Shaping a minibinder for Plasmodium HscB

An aromatic phenylalanine stands at the start of one helix in this binding site, beside a strip of leucines and isoleucines bordered by polar and charged side chains. The target is a Plasmodium protein containing the C-terminal oligomerisation domain of the co-chaperone HscB. The binder is a helical miniprotein of 89 residues.

Target sequence: MSPSTLRPISKIPEEENLEDSEFLAEIVQVNEQIGDPEANITLMTKEYQDKYEDHIEKIKLHFDEGNFEDILKALKKLKFINRILDRLQNV

Starting binder: HEFDEEESKREFNELKARAKAIKGKLNETQERYFNILENLMELFEKMMKLLERLKERGFKAEMEKVERILKMLLELMKAFFERILRESQ

Computed backbone of the complex, before any changes:
């Protein structure tokens, strides 16, 4: 299996599809962990809060570098983490 | 019309005012979310200033990227503000 199967011909939408796949896989994993009666929701919340803060710091660096594409990528990760934090808050 | 600058500024100013009104009245979990909200608001302001400079120069491709960033930032700020309010329950 080739990791370089991404096609330039499909233009820009293909990059978004790849991030959606990784996002969905982690969402499924998190939802399974939350369903575990032994899950530590407080610890998971703290871990995703930490991840959110890490991405904020990355965005600050990308802004200083003028790297708008990486800002957009990090913001997509933040949207995903928002959904996880919403899920954790509703447990 | 994908990005409405005037509406976005109005929504941002409203969120900023609401955030100021609850500052100092938050528990520990809300404080972490509030710190994140403040960082997003600072980024929004920086990106708005950048948008103004790009408009003066006519850099349309960069403007479109910054406008997408601004829309996502506003969306995230609203989500965090709502999360703070839910934590007060």
């Amino acid at each position: 299996m080739s990791p370089s199967t991404l096609r330039p011909i499909s233009k820009i939408p293909e990059e978004e599809n790849l991030e959606d796949s990784e996002f969905l896989a982690e969402i499924v994993q998190v939802n399974e962990q939350i369903g575990d009666p032994e899950a530590n929701i407080t610890l998971m919340t703290k871990e995703y809060q930490d991840k959110y803060e890490d991405h904020i710091e990355k965005i600050k660096l990308h802004f200083d570098e003028g790297n708008f594409e990486d800002i957009l990528k990090a913001l997509k990760k933040l949207k995903f983490i928002n959904r996880i934090l919403d899920r954790l808050q509703n447990v | 019309h994908e990005f409405d600058e005037e509406e976005s500024k109005r929504e941002f100013n409203e969120l900023k005012a609401r955030a100021k009104a609850i500052k100092g009245k938050l528990n520990e979990t809300q404080e972490r979310y509030f710190n994140i909200l403040e960082n997003l608001m600072e980024l929004f302001e920086k990106m708005m200033k950048l948008l103004e400079r790009l408009k003066e120069r006519g850099f349309k491709a960069e403007m479109e990227k910054v406008e997408r960033i601004l829309k996502m930032l506003l969306e995230l700020m609203k989500a965090f503000f709502e999360r703070i309010l839910r934590e007060s329950q």

Every structure and change in binding described here is computed by a model that predicts and judges each variant's interface, and none is measured.

That phenylalanine is target F68. The binder meets the site with its second and third helices. Each step makes a few substitutions in the binder and compares the result with the working design, the best one so far.

Step 1. True or false: K65->R, I69->V and F80->I would cost the binder some of its predicted binding.

Prediction: False; binding is retained. All three lie on helix 3. R65 touches target F68 but loses the salt bridge to target E69. V69 gives up F68 while keeping target I71, L72 and L75, and I80 still meets target Y52. Enough nonpolar contact apparently survives. With no gain, the starting binder remains the working design.

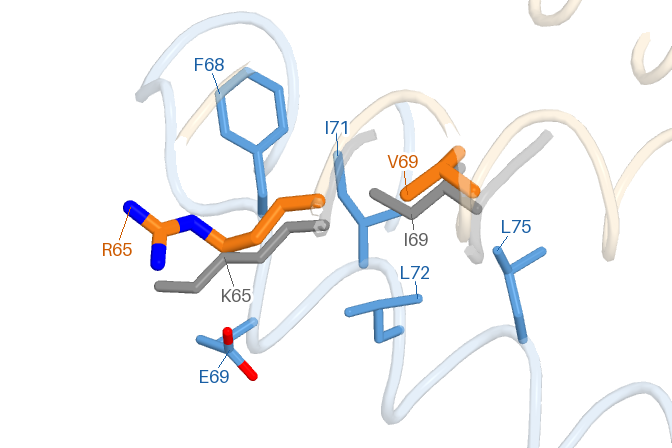
I69->V and K65->R near target F68, E69, I71, L72 and L75, with old side chains gray, new ones orange and target residues blue. Here and below, any dashes link polar atoms that lie close in one sampled model; the discussion ignores those that don't recur across predictions.

Step 2. Do L50->G and A79->S confer improved recognition of the target in the model?

Prediction: Yes, recognition improves. Glycine on helix 2 surrenders the leucine's contacts with target F63 and F68, though binder M47 now reaches F68. On helix 3, A79 only grazes target N82, whereas serine hydrogen-bonds to it. A small hydroxyl beside an amide is a plausible source of the gain, but the substitutions are not tested separately. Both enter the working design.

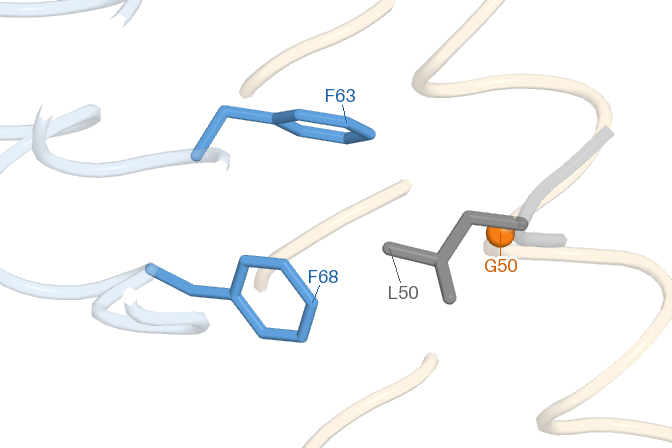
L50->G beside target F63 and F68.

Step 3. What are L73->V and R83->S likely to do to binding?

Prediction: Likely diminish it. V73 keeps the leucine's contact with target L75. R83, late in helix 3, hydrogen-bonds to target N82, lies against L85 and forms a salt bridge with D86. Serine retains only a backbone hydrogen bond to target Q89, so its short reach and missing charge are the likelier cause. The pair is dropped.

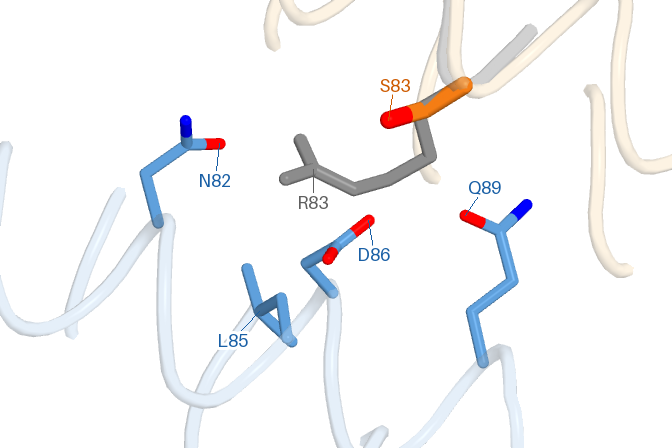
R83->S with target N82, L85, D86 and Q89.

Step 4. Are I36->N and E87->T expected to increase the binder's affinity?

Prediction: No; a decrease is expected. T87 preserves the hydrogen bond to target Q89. On helix 2, N36 still touches target Y52 and I56 but loses E53, and nearby binder L40 and L43 lose contacts too. A polar amide probably suits this largely nonpolar patch less well than isoleucine. Neither substitution is kept.

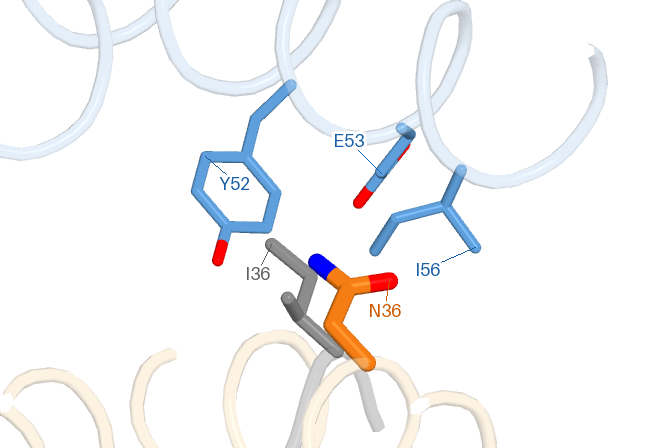
I36->N among target Y52, E53 and I56.

Step 5. Rate K71->S and K78->Q as a modification to the binder's predicted binding.

Prediction: Beneficial, most likely. Neither helix 3 position has a lasting target contact before or after, and binder L73 even loses touch with target L75. The contacts do not explain the gain, though removing two positive charges might matter near target K76 and K79. Both substitutions are carried forward.

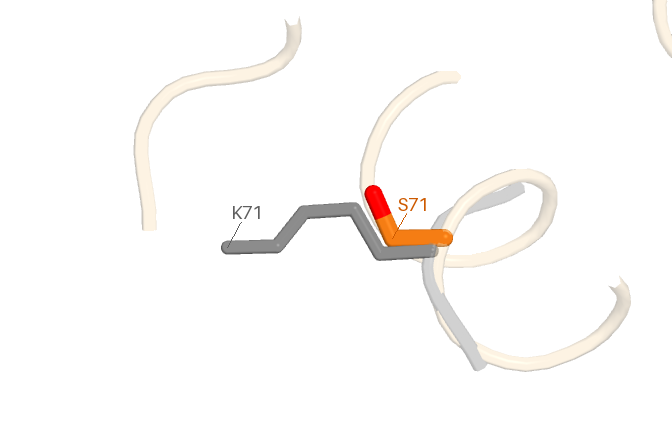
K71->S, with no target residue close enough to be drawn.

Step 6. True or false: R32->N and L54->G would weaken predicted binding.

Prediction: True, binding weakens. R32, on helix 2, hydrogen-bonds to target Q49 and forms salt bridges with D50 and E53. Asparagine keeps Q49 but cannot pair its charge with either acid, being neutral, which may explain the decline. G54 also removes a faint contact with target F68. The working design stands.

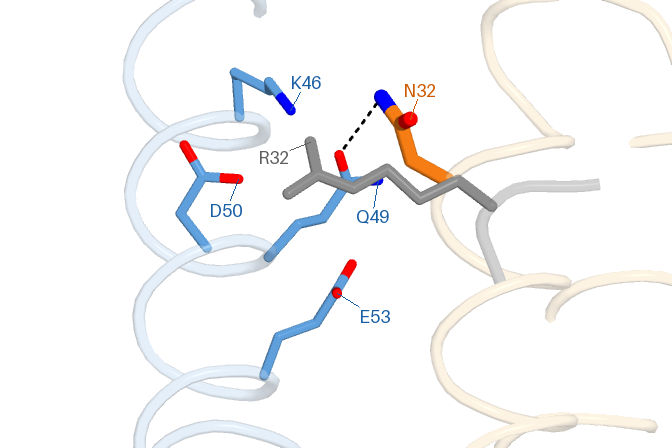
R32->N facing target K46, Q49, D50 and E53.

Step 7. Do E31->K and G50->L improve modelled recognition of the target?

Prediction: No; recognition is essentially unaffected. Position 31 stays clear of the target with either charge, while the restored L50 rests against target F68. That extra contact brings no evident benefit, which suggests position 50 matters little and fits S79 being the useful part of step 2. The pair is set aside.

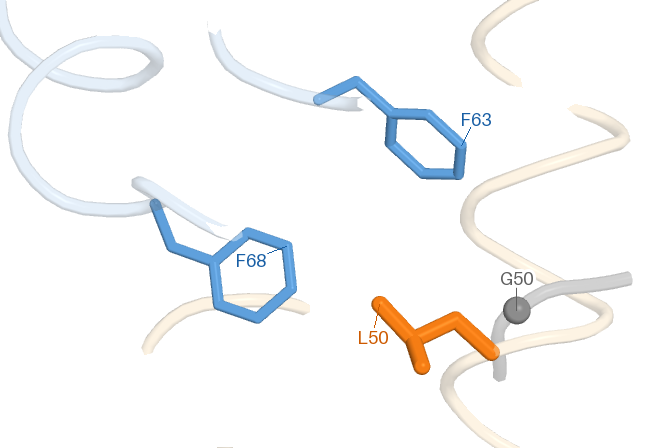
G50->L near target F63 and F68.

Step 8. What are R18->K, K46->R and E62->A likely to do to binding?

Prediction: Likely nothing. Position 18, on helix 1, is away from the interface. Binder R46 leans on target F63 as the lysine does, and A62 touches target F68 as the glutamate does. The latter contact seems not to need a charge. None of the three is adopted.

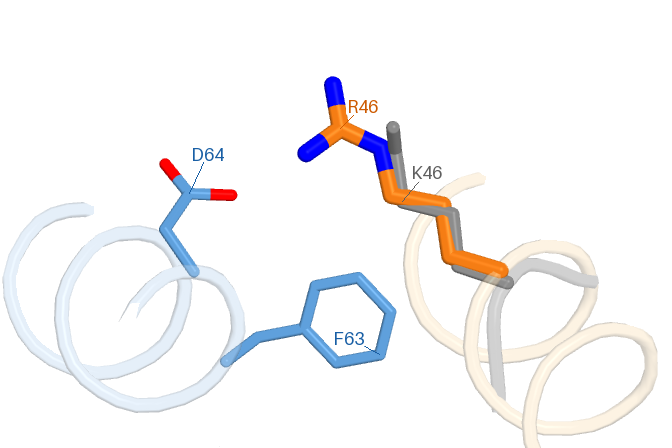
Binder K46->R beside target F63 and D64.

Step 9. Are M47->L and M72->L expected to raise affinity for the target?

Prediction: No; a large decrease is expected. L47 preserves the contacts with target F63 and F68. On helix 3, however, M72 stretches across target L75, K76 and K79, and leucine reaches only L75. Methionine's long, flexible chain may be needed to lie along the carbon stems of those lysines. Both substitutions are discarded.

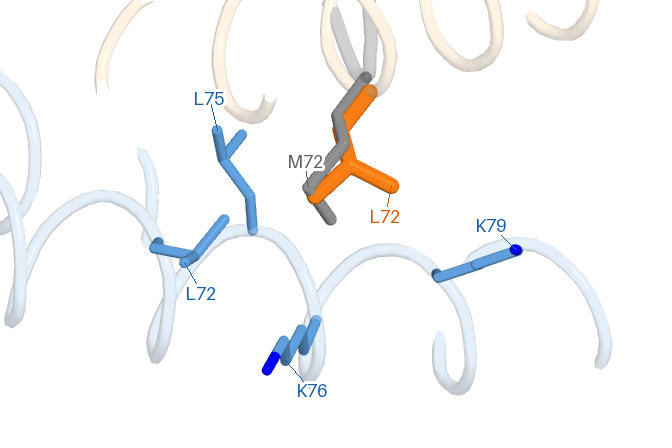
Binder M72->L with target L72, L75, K76 and K79.

Step 10. Rate K46->R and R53->E for their effect on predicted binding.

Prediction: Neutral, most likely. Binder R46 keeps target F63 and this time adds a salt bridge to target D64. Binder position 53 makes no lasting contact with either charge. A salt bridge at the rim may be worth little because water competes for both partners. The working design is unchanged.

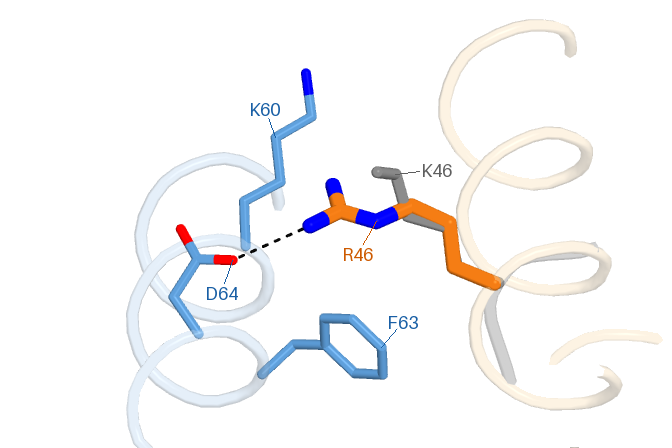
Binder K46->R near target K60, F63 and D64.

Step 11. True or false: K65->M and E87->A would cost the binder some predicted binding.

Prediction: True, and the loss is large. Methionine keeps target F68 but loses the lysine's contact with L72 and salt bridge to E69. Alanine cannot hydrogen-bond to target Q89. Step 1 loses the E69 bridge without harm, so that bridge alone is an unlikely explanation. Weakening both ends of helix 3 together may be the trouble. Neither is kept.

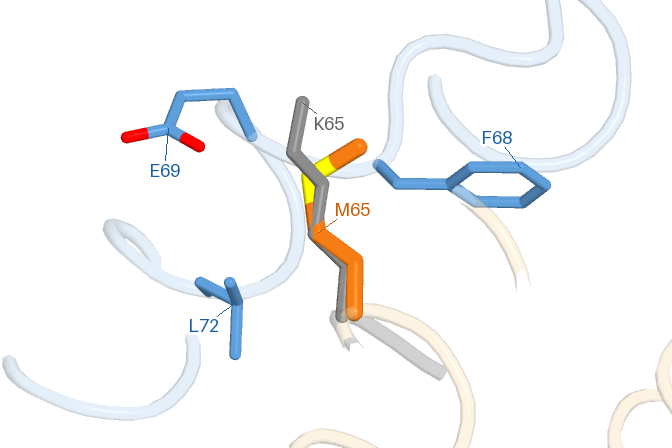
K65->M beside target F68, E69 and L72.

Step 12. Do R32->N, K46->F and L54->M give better modelled recognition of the target?

Prediction: No, recognition worsens sharply. Binder F46 keeps target F63, and M54 settles against F63 and F68. But N32 loses both salt bridges and now hardly meets target Q49. The added nonpolar contact apparently cannot make up for the arginine, although the other substitutions may share the blame. All three are dropped.

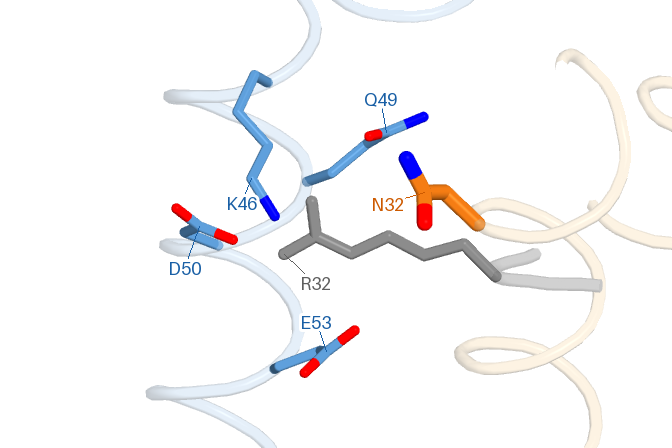
R32->N opposite target K46, Q49, D50 and E53.

Step 13. What are I36->V and L43->V likely to do to binding?

Prediction: Likely diminish it greatly. Each helix 2 side chain loses just one carbon. V36 keeps target Y52 but no longer reaches E53, and V43 still touches target I59. Several helix 3 contacts also disappear. Shorter side chains, together with valine's weaker preference for helices, may loosen the whole fit. The working design stays as it is.

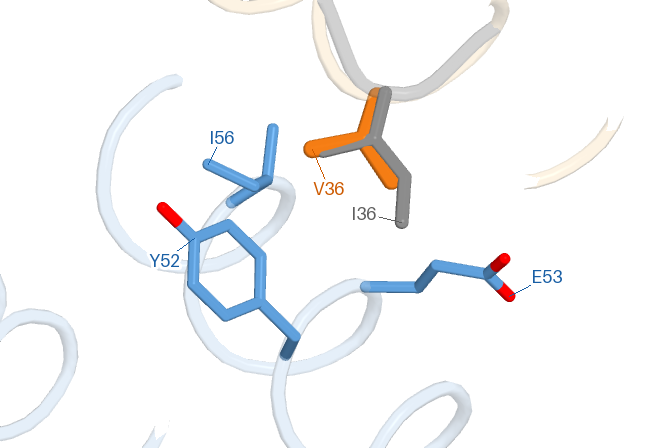
I36->V with target Y52, E53 and I56.

Step 14. Are R32->H and R83->Y expected to increase affinity?

Prediction: No; a steep decrease is expected. H32 offers a hydrogen bond to target E53 in place of the salt bridges and Q49 contacts. Y83 hydrogen-bonds to target Q49 and lies against L85 and Q89, but abandons N82 and D86. These rings seem poor replacements for long, positive side chains facing acids. The pair is rejected.

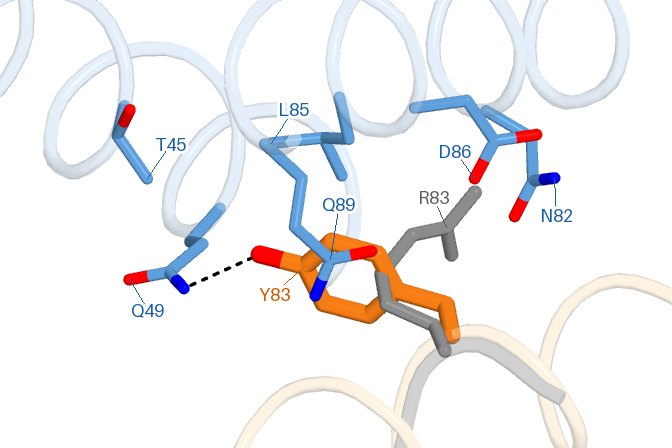
R83->Y among target T45, Q49, N82, L85, D86 and Q89.

Step 15. Rate K20->E and L40->E as a change to predicted binding.

Prediction: Beneficial, most likely. Position 20, on helix 1, stays out of contact. On helix 2, L40 touches target I56, whereas glutamate lies against target Y52 and hydrogen-bonds to it. Tyrosine offers both a ring to rest on and a hydroxyl to bond with, which may favor glutamate here, though E20 could also contribute. Both join the working design.

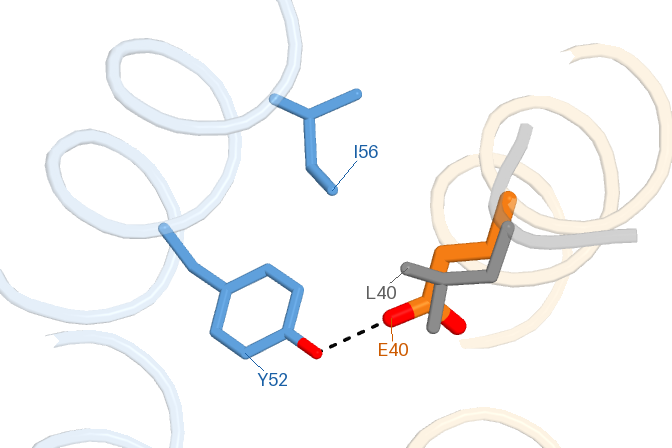
L40->E beside target Y52 and I56.

Step 16. True or false: M47->A, F59->A and F81->Y would reduce predicted binding.

Prediction: False; binding strengthens. Binder positions 59, in a loop, and 81, on helix 3, have no lasting target contacts. A47 keeps target F63 and loses I71. Meanwhile binder N39 regains target I56 and its hydrogen bond to K60, and binder L43 reaches F63. The smaller residue may let helix 2 sit closer, but no variant isolates it. All three are carried forward.

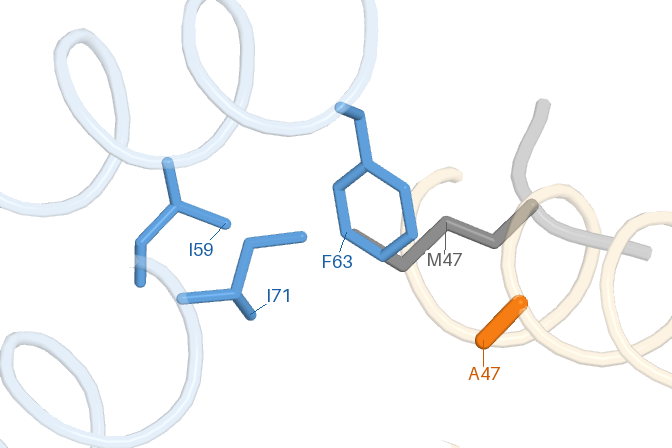
M47->A near target I59, F63 and I71.

Step 17. Do E75->Q, F80->Y and R83->K improve recognition in the model?

Prediction: No, recognition worsens. Q75 loses the salt bridge to target K79, Y80 trades target Y52 for N82, and K83 keeps only the arginine's bridge to target D86. The binder shifts position, with R32 leaving target Q49 for L85 and D86. That rearrangement makes it hard to blame any one substitution. None is kept.

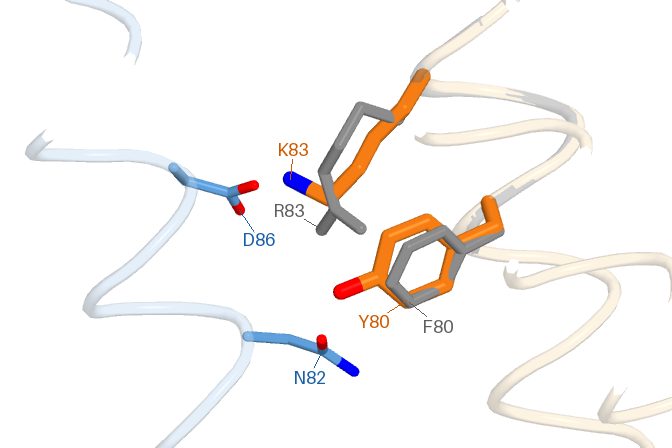
R83->K and F80->Y near target N82 and D86, with the old binder laid onto the new pose.

The best design overall comes from step 16 and combines K20->E, L40->E, M47->A, L50->G, F59->A, K71->S, K78->Q, A79->S and F81->Y. Its predicted binding is far better than the starting binder's, and its interface is modelled with confidence.

Final binder: HEFDEEESKREFNELKARAEAIKGKLNETQERYFNILENEMELFEKAMKGLERLKERGAKAEMEKVERILSMLLELMQSFYERILRESQ

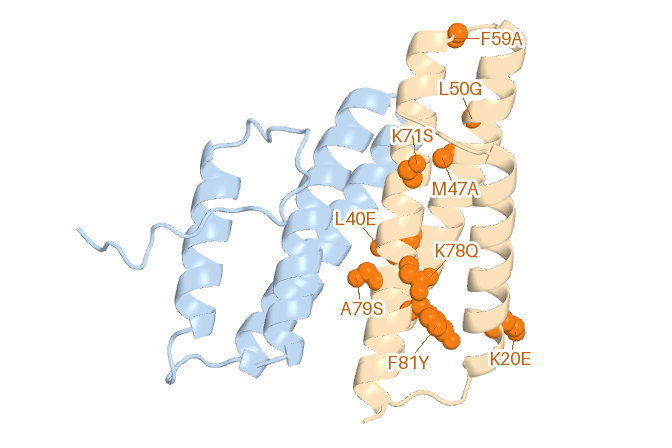
The whole final complex, with the target pale blue, the binder pale orange and side chains that differ from the start as orange spheres.

The predictions favor a nonpolar center with enough reach: binder I36 against target Y52, L43 against I56, I59 and F63, and M72 across L75, K76 and K79. Binder I69 and L76 fill out this surface. Around it, they favor arginine at 32 for target Q49, D50 and E53, and at 83 for target N82 and D86. Hydrogen-bonding side chains appear to suit position 40, facing target Y52, and positions 79 and 87, facing N82 and Q89. Lysine or arginine serves at 65, and small residues suffice at 47 and 50.

Because the substitutions come in groups, each preference is an inference. The predictions argue against replacing R32 or R83, shortening the side chains at 36, 43 or 72, or removing the polar groups at 65 and 87 together. They show no reward for extra bulk around target F63 and F68.